An asparagine on a surface loop marks this site on a DUF2577 domain-containing protein from Bacillaceae, and both chains of the starting antibody Fv reach it. The structures here are computed, and each verdict rests on a prediction about the interface, with no affinity measured.

Target sequence: MSRLEGNGASRFIQLMQQHGHNKDIDIIVGTITAAPPDIKLRLPGDNFDLDKDDVIVADKVAQELAEGDAVIVLIANNEQQYYIIDKAVTY

Starting antibody: VH: QVQLKESGPDLVQPSQTLSLTCTVSGFSVTDLAVHWVRQPPGKGLEWVGTLKSYGATLYNSALKSRLSISRDTSKNQVFLKLSSLETEDTAMYYCTRGGEGESLVHVFGYWGQGTSVTVSS VL: DIQMTQTTSSLSASLGDRVTFSCRASQDIKKYLNWYQQKPDGTVKLLIFYASSLHSGVPSRFSGSGSGTDYSLTIANLEQEDFATYFCQQDGSRQLTFGSGTKLEIK

A model of the two together, with the target as the first chain:
Amino acid sequence: MSRLEGNGASRFIQLMQQHGHNKDIDIIVGTITAAPPDIKLRLPGDNFDLDKDDVIVADKVAQELAEGDAVIVLIANNEQQYYIIDKAVTY
Amino acid sequence: QVQLKESGPDLVQPSQTLSLTCTVSGFSVTDLAVHWVRQPPGKGLEWVGTLKSYGATLYNSALKSRLSISRDTSKNQVFLKLSSLETEDTAMYYCTRGGEGESLVHVFGYWGQGTSVTVSS
Amino acid sequence: DIQMTQTTSSLSASLGDRVTFSCRASQDIKKYLNWYQQKPDGTVKLLIFYASSLHSGVPSRFSGSGSGTDYSLTIANLEQEDFATYFCQQDGSRQLTFGSGTKLEIK
Repeated sequence: MSRLEGNGASRFIQLMQQHGHNKDIDIIVGTITAAPPDIKLRLPGDNFDLDKDDVIVADKVAQELAEGDAVIVLIANNEQQYYIIDKAVTY
Repeated sequence: QVQLKESGPDLVQPSQTLSLTCTVSGFSVTDLAVHWVRQPPGKGLEWVGTLKSYGATLYNSALKSRLSISRDTSKNQVFLKLSSLETEDTAMYYCTRGGEGESLVHVFGYWGQGTSVTVSS
Repeated sequence: DIQMTQTTSSLSASLGDRVTFSCRASQDIKKYLNWYQQKPDGTVKLLIFYASSLHSGVPSRFSGSGSGTDYSLTIANLEQEDFATYFCQQDGSRQLTFGSGTKLEIK
């Protein structure tokens, strides 16, 4: 196993990769439809939002989320939790 | 052709865990959502839960503490586990495929034939 | 949670008749309303999605309408194969819910 390096977000991703090797983890881009603390998240294909009971937000990005932001979401197979780890941009 | 087929035990005892398999063909479980729906004898249809193409799950709130939905993408199978069974869990269990396209994930476009499960001591 | 109400539990009709099924949501579901047919043998098929869109392979004698909280399924010119139970289902909220169903019986 490679050692963990980098800042907090990078180390969090490395931990998810190490533990995720034992089960399927999927990555998807979602949209913030309401900012924290009453966060709402829209996933592709849904006609409804997920709310704070469905999501866990990386601490360092939580204060920076705003309505309309695209976010990187990790989803572990067999789990109901949606992990928002950072904002997303495409160029 | 799109096909879904449910399989599993037809008789289980209270307090045990129900394990059902949905085997699909004609599409990949990584491309389209699969849902579980049940129907108690003489009653209507009840949504149990959903496994989306990207691995996310949504569970009926009444069942979520006892429910686990998972998949094996290499075998193109979706699994239902329902723990702490009660007689009220007796039902016909169906798996269904979601629709193709945006806004159609939770439209139950194709259905399996169903598998009957009886929970009795 | 959004409750879906199908007040009529059964309808009786003859071959060739026109029948209409009603479905009411407890709050606005923005046409995220689907209709299913369940045959007596337990076979279930999608008929209509998004309130009025006909699913592939469904005969044109089936049609759907409605908006807001009130929705309808209509079958024109009933055929023998149409005697079944009809369910509505909403997909506009996280908790997916069905109506209780309306059984169509031959008169």

Antibody residues are marked HC (heavy chain) or LC (light chain) and numbered sequentially along each chain; unmarked residues belong to the target.

That asparagine, Asn47, initially meets HC Ser103, LC Tyr32 and LC Asp91. On either side of it, Asp46 forms a salt bridge with HC Lys52, and Phe48 lies against HC Leu58, HC His106 and LC Arg94. Nearby, HC Tyr54 covers a nonpolar patch of Ile28, Leu43 and Ile75. Each variant is made from the current lead, beginning with this antibody.

Problem: Can you tell me if mutating LC serine 93 to glycine compromises binding?

Solution: It doesn't; it is predicted to strengthen it. Both residues only graze Phe48 from CDR-L3. Elsewhere, HC Thr57 gains a hydrogen bond to Gln80, while HC Arg71 loses its salt bridge with Asp26. Glycine's flexible backbone may let the antibody settle differently. This variant becomes the current lead.

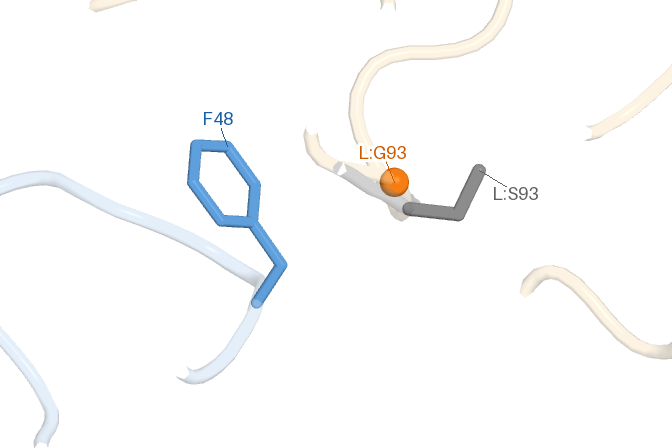
LC serine 93 to glycine beside Phe48, with the old side chain gray, the new one orange and target residues blue. These views use one predicted model apiece and draw its polar contacts as dashes; the text counts only contacts that most of the models share.

Problem: Would ordering LC glycine 92 to asparagine give me a better binder than I have now?

Solution: No, the prediction is a far worse binder. The glycine makes only glancing contact with Asn47 and Phe48, and the variant cannot be placed reliably on the target, so contacts offer no explanation.

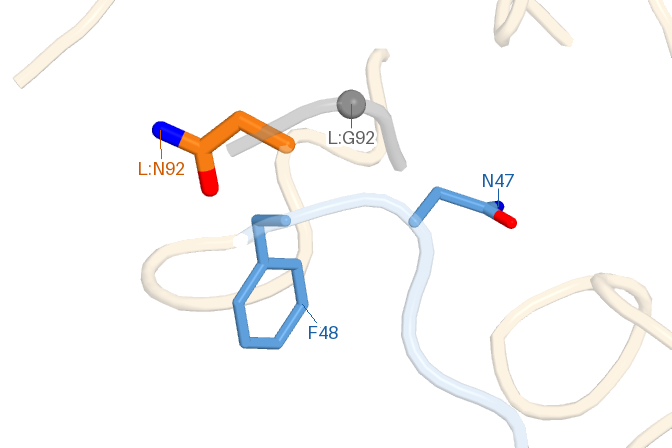
LC glycine 92 to asparagine, overlaid on the earlier pose near Asn47 and Phe48.

Problem: Should HC tyrosine 54 to valine, with LC tyrosine 32 to leucine, be considered a gain-of-binding variant?

Solution: No, it loses much of its predicted binding. In CDR-H2, valine keeps Ile28 but gives up Leu43, Ile75 and the tyrosine's hydrogen bond to the Pro44 backbone. The bond from HC Thr57 to Gln80 also goes. LC Leu32 still rests on Asn47, so the shortened HC side chain is the likelier cause, though neither mutation is isolated.

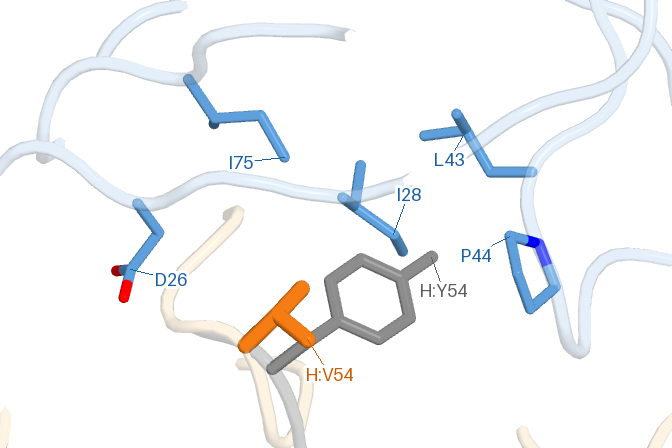
HC tyrosine 54 to valine among Ile28, Leu43, Pro44 and Ile75.

Problem: Does LC aspartate 91 to asparagine, with LC glycine 92 to leucine, compromise binding?

Solution: It doesn't; modelled binding strengthens. LC Asn91 keeps the backbone hydrogen bond to Asn47 but drops the side-chain one, while leucine packs against Asn47 where glycine hardly reached. HC Ser103 loses its backbone bond to Asn47, and HC His106 its packing on Phe48. The new nonpolar contact may outweigh these losses, but the credit belongs to the pair, and both enter the current lead.

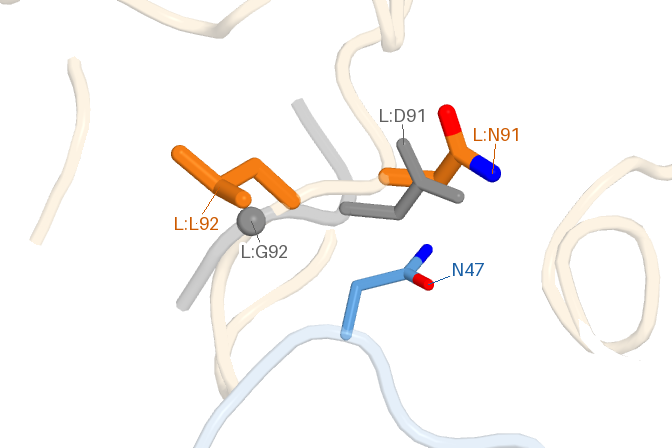
LC aspartate 91 to asparagine and LC glycine 92 to leucine around Asn47.

Problem: Would HC valine 105 to arginine give me a better binder than the current lead?

Solution: No, a much worse binder is expected. Either side chain lies against Gly45 from CDR-H3, but HC Tyr54 loses the packing on Pro44 that it has in the current lead. The long arginine may disturb the fit in these surroundings, although so small a contact change hardly explains the drop.

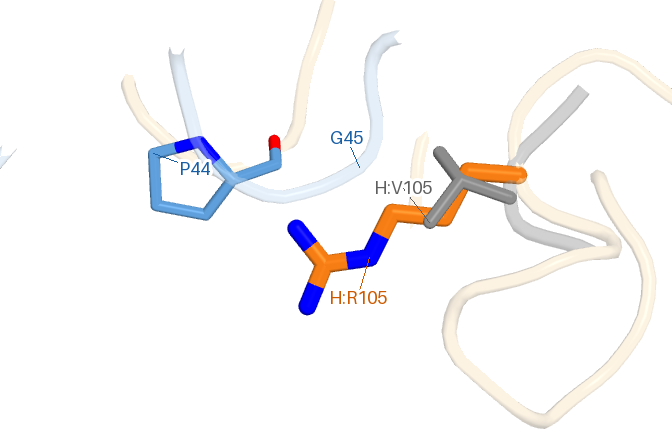
HC valine 105 to arginine next to Pro44 and Gly45.

Problem: Does HC alanine 56 to asparagine, with HC glutamate 102 to arginine, count as a gain-of-binding variant?

Solution: No, computed binding falls steeply, leaving no trustworthy pose. In the current lead, the alanine sits against Ile75 and the glutamate hydrogen-bonds to the Gly45 backbone. Putting a polar group on a nonpolar surface could hurt, as could replacing a hydrogen-bond acceptor with a donor.

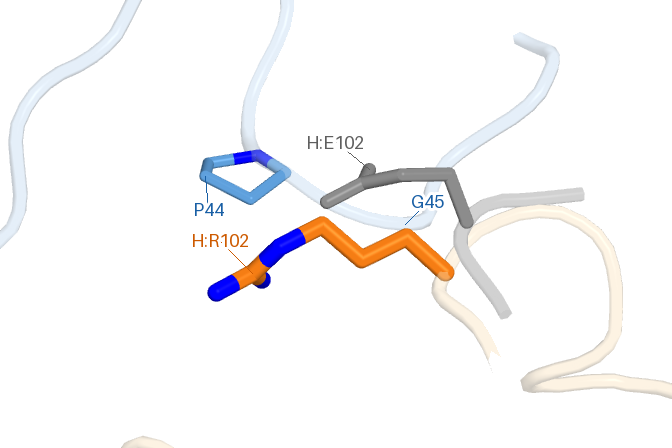
HC glutamate 102 to arginine, overlaid on the earlier pose near Pro44 and Gly45.

Problem: Can you tell me if LC tyrosine 32 to tryptophan, with LC leucine 92 to phenylalanine, compromises binding?

Solution: Yes, predicted binding is compromised. Tryptophan preserves the CDR-L1 contact with Asn47, but phenylalanine only skims Asn47 and Phe48. A flat ring may fit here less well than branched leucine, though the tryptophan could also contribute.

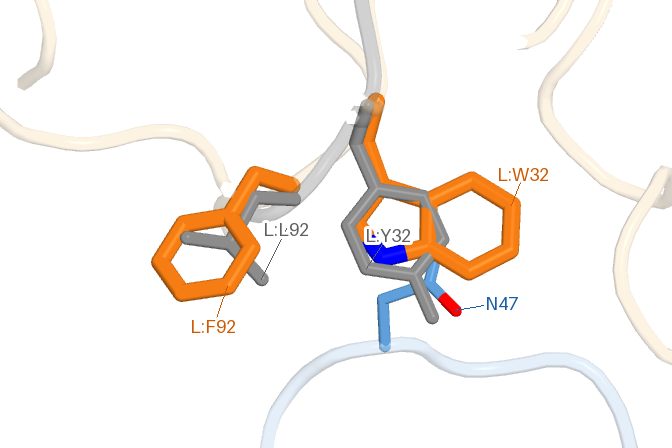
LC leucine 92 to phenylalanine and LC tyrosine 32 to tryptophan beside Asn47.

Problem: Would ordering HC valine 105 to leucine, with LC asparagine 91 to proline, get me a better binder?

Solution: No, it models as a far worse binder with no dependable placement. The original residues contact Gly45 and Asn47, respectively. Because LC Asn91 bonds through its backbone, proline's restrictive ring is a plausible culprit, but its effect cannot be separated from the leucine's.

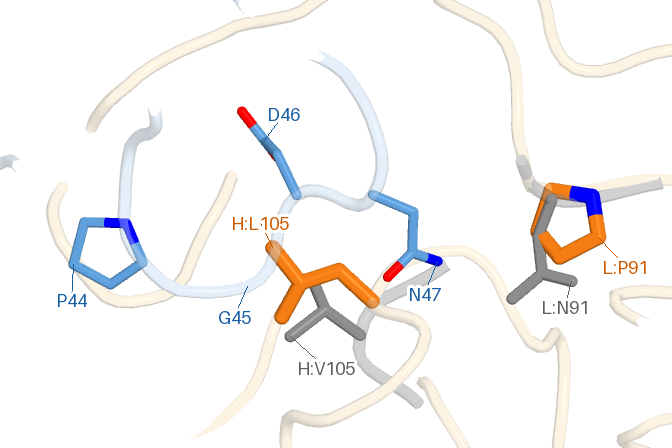
LC asparagine 91 to proline and HC valine 105 to leucine, overlaid on the earlier pose along Pro44 to Asn47.

Problem: Should LC glycine 93 to glutamate be considered a gain-of-binding variant?

Solution: No, it is predicted to lose binding heavily. Glutamate, like glycine, only brushes Phe48, and HC Tyr54 stops packing against Pro44. With glycine ahead of serine and far ahead of glutamate, this position seems to favor smallness or flexibility.

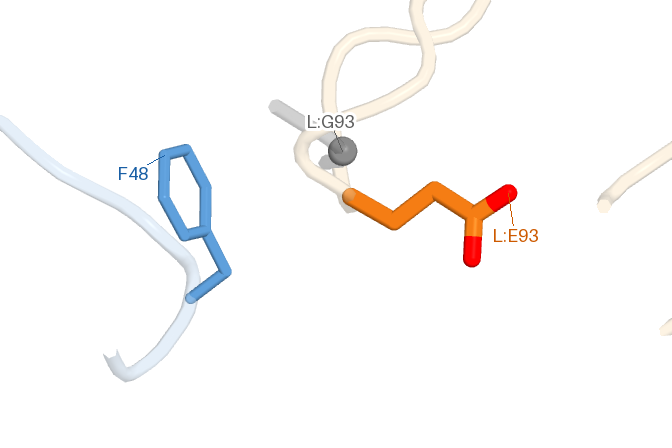
LC glycine 93 to glutamate near Phe48.

Problem: Does HC tyrosine 54 to leucine, with LC asparagine 91 to tyrosine, compromise binding?

Solution: Yes, modelled binding is severely compromised, and the pose is uncertain. HC Tyr54 touches Ile28, Leu43, Pro44 and Ile75, and leucine has neither its reach nor a hydroxyl for the Pro44 backbone. A bulky LC Tyr91 might also upset the backbone bond to Asn47.

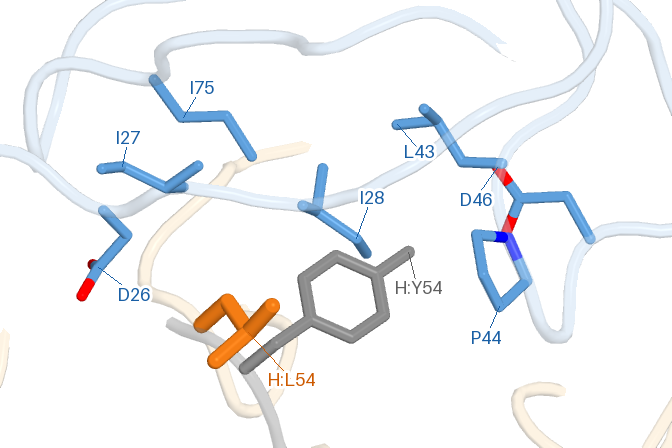
HC tyrosine 54 to leucine among Ile28, Leu43, Pro44 and Ile75.

Problem: Would ordering HC glutamate 102 to glutamine give me a better binder than I have now?

Solution: No, a far worse one is predicted, without a reliable pose. Glutamine is about the same size but neutral, which suggests that the carboxylate matters, perhaps as a stronger hydrogen-bond acceptor for the Gly45 backbone.

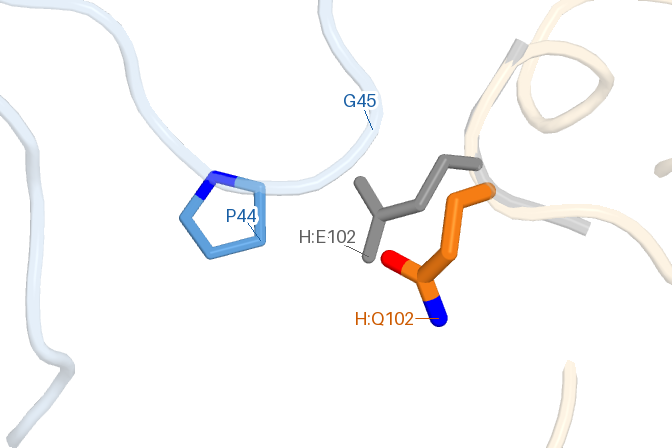
HC glutamate 102 to glutamine, overlaid on the earlier pose near Pro44 and Gly45.

Problem: Do HC alanine 56 to serine, LC asparagine 91 to aspartate and LC leucine 92 to serine make a gain-of-binding variant?

Solution: No, together they lose predicted binding. HC Ser56 trades Ile75 for packing and a hydrogen bond with Tyr82. LC Asp91 and HC Ser103 regain bonds to Asn47, and HC Gly55 bonds backbone to backbone with Asn78. However, LC Ser92 scarcely reaches Asn47, and HC Tyr54 loses both contacts with Pro44. The added hydrogen bonds apparently fail to repay those losses.

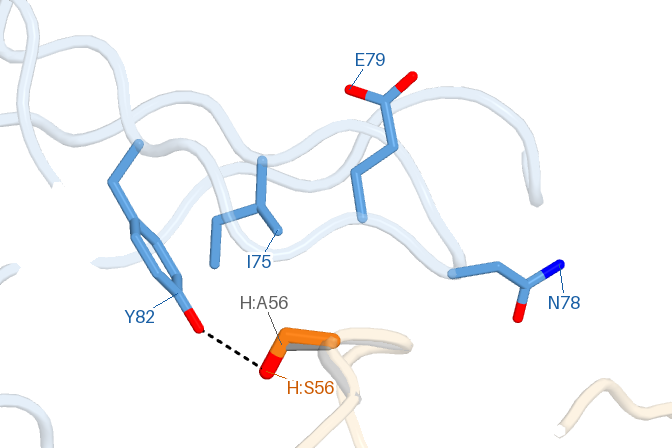
HC alanine 56 to serine near Ile75, Asn78 and Tyr82, with the old binder overlaid on the new pose.

Problem: Can you tell me if HC tyrosine 54 to lysine compromises binding?

Solution: Yes, computed binding is badly compromised. Lysine gives up the whole nonpolar patch and the Pro44 hydrogen bond for a faint touch on Asp26. A flexible, charged side chain appears a poor substitute for the ring, and here no second mutation shares the blame.

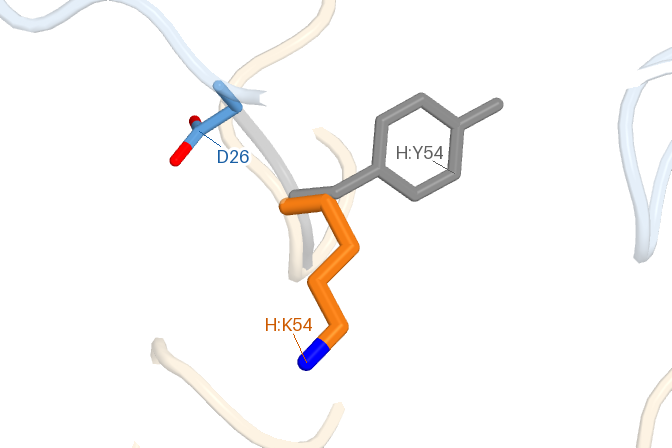
HC tyrosine 54 to lysine near Asp26, with the old binder overlaid on the new pose.

Problem: Would HC leucine 58 to tyrosine give me a better binder?

Solution: No, a roughly equivalent binder is expected. Tyrosine keeps leucine's contact with Phe48, adds packing against Asp46 and Leu50, and hydrogen-bonds to Asp46. HC Lys52 also gains a bond to the Pro44 backbone. The cost of stripping water from polar groups may cancel these gains. The current lead keeps leucine.

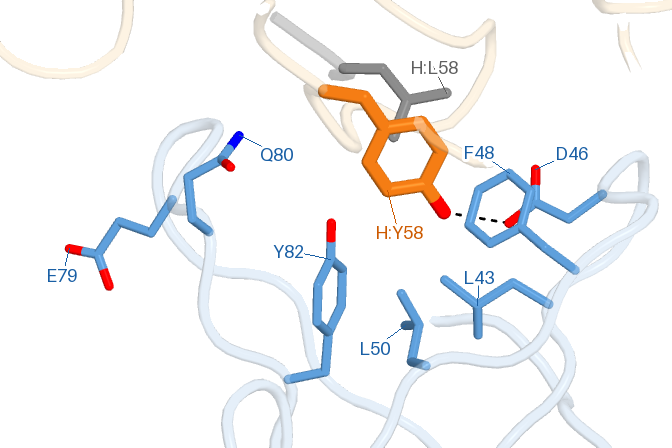
HC leucine 58 to tyrosine beside Asp46, Phe48 and Leu50.

Problem: Should the combination of HC alanine 33 to phenylalanine, HC glycine 99 to leucine and HC valine 105 to arginine be considered a gain-of-binding variant?

Solution: Yes, it gains predicted binding. Phenylalanine reaches from CDR-H1 to Gly45, where alanine had no steady contact, and a glycine leaves backbone exposed for a ring to lie on. HC Arg105 stays against Gly45, HC position 99 makes no lasting target contact either way, and HC Ser103 recovers its backbone bond to Asn47. Since arginine alone does much harm, one or both companions probably accommodate or offset it. All three join the current lead.

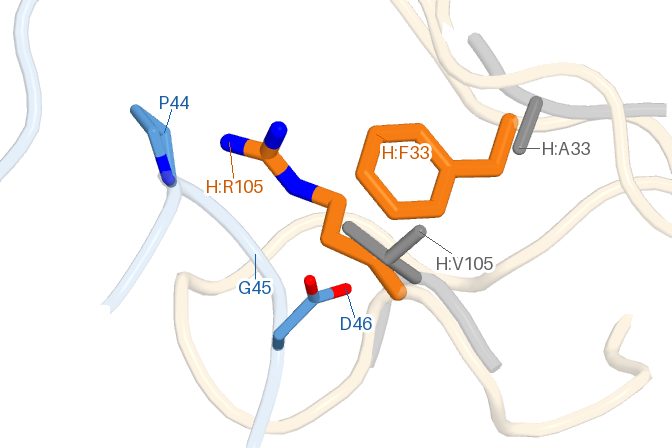
HC alanine 33 to phenylalanine and HC valine 105 to arginine by Pro44, Gly45 and Asp46.

Problem: Do HC threonine 57 to valine, HC glutamate 102 to leucine and HC serine 103 to alanine together compromise binding?

Solution: Yes, greatly so in the prediction, which finds no convincing pose. In the current lead, the threonine bonds to Asn77 and Gln80, the glutamate to Gly45, and the serine's backbone to Asn47. Nonpolar replacements cannot supply the side-chain bonds to Gln80 and Gly45, and losing the glutamate may be damaging enough alone.

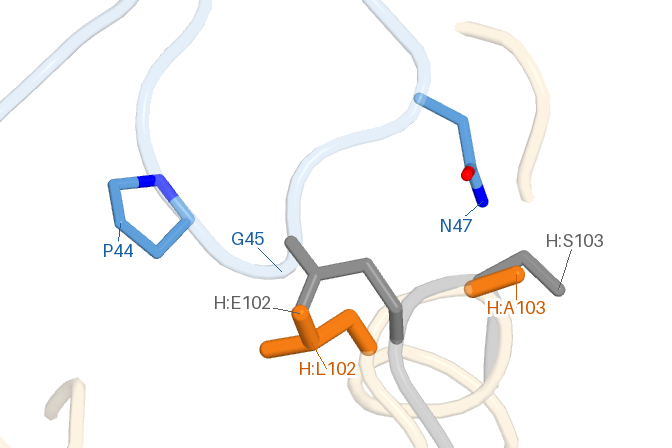
HC glutamate 102 to leucine and HC serine 103 to alanine, overlaid on the earlier pose near Pro44, Gly45 and Asn47.

Problem: Would ordering HC phenylalanine 33 to histidine, with LC asparagine 91 to aspartate and LC leucine 92 to histidine, give me a better binder?

Solution: No, it is modelled as a much worse binder of uncertain orientation. Polar histidines replace the nonpolar groups resting on Gly45 and Asn47. Earlier designs bond to Asn47 with LC Asp91 in place, so suspicion falls more on the histidines, without singling out either.

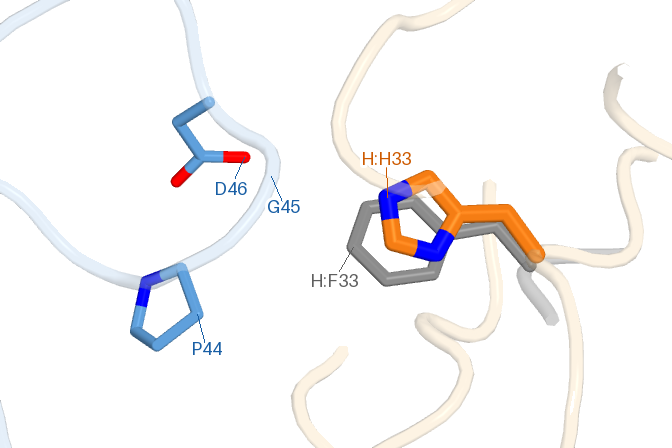
HC phenylalanine 33 to histidine, overlaid on the earlier pose near Pro44, Gly45 and Asp46.

Problem: Is HC glutamate 102 to tyrosine a gain-of-binding variant?

Solution: No, predicted binding drops sharply, and no credible complex emerges. Glutamate lies against Pro44 while bonding to the Gly45 backbone, an arrangement that a large neutral ring probably cannot reproduce.

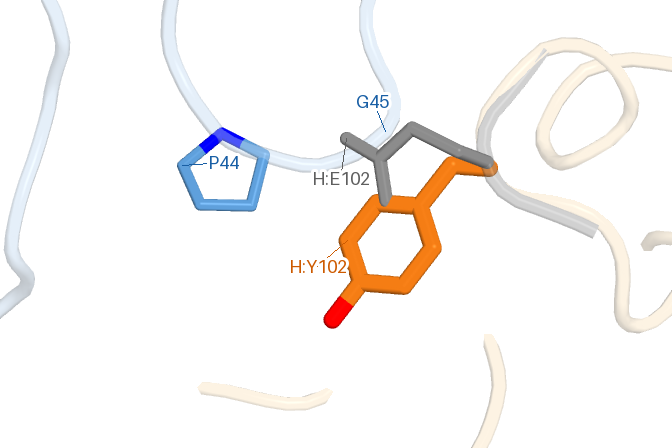
HC glutamate 102 to tyrosine, overlaid on the earlier pose near Pro44 and Gly45.

The best design overall carries HC Phe33, HC Leu99, HC Arg105, LC Asn91, LC Leu92 and LC Gly93. Its interface is confidently modelled, and its predicted binding is far better than the starting antibody's.

Final sequence: VH: QVQLKESGPDLVQPSQTLSLTCTVSGFSVTDLFVHWVRQPPGKGLEWVGTLKSYGATLYNSALKSRLSISRDTSKNQVFLKLSSLETEDTAMYYCTRGLEGESLRHVFGYWGQGTSVTVSS VL: DIQMTQTTSSLSASLGDRVTFSCRASQDIKKYLNWYQQKPDGTVKLLIFYASSLHSGVPSRFSGSGSGTDYSLTIANLEQEDFATYFCQQNLGRQLTFGSGTKLEIK

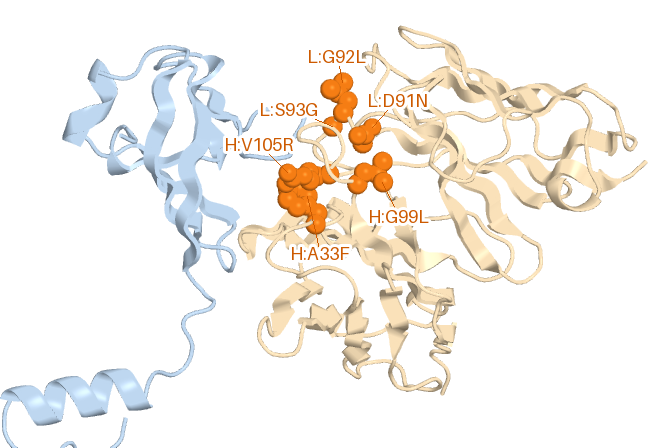
The final complex, with the target pale blue, the binder pale orange and side chains that differ from the start as orange spheres.

Against this target, the predictions favor a binder that surrounds the loop from Pro44 to Phe48 and covers the neighboring nonpolar patch. The clearest preferences are tyrosine at HC 54, offering a ring to the patch and a hydroxyl to Pro44, and glutamate at HC 102 for the Gly45 backbone. Around Asn47, they favor a backbone hydrogen bond from LC 91 and leucine at LC 92, followed by glycine at LC 93. HC Phe33 over Gly45 is supported as a set with HC Leu99 and HC Arg105. Leucine or tyrosine serves at HC 58 against Phe48. The salt bridges from HC Lys52 to Asp46 and LC Arg94 to Asp54 persist, though no variant tests them.

The predictions disfavor replacing the HC 54 ring, removing the HC 102 charge, putting asparagine at LC 92 or glutamate at LC 93, and introducing HC Arg105 alone. They also give little reason to add hydrogen bonds at the expense of close packing.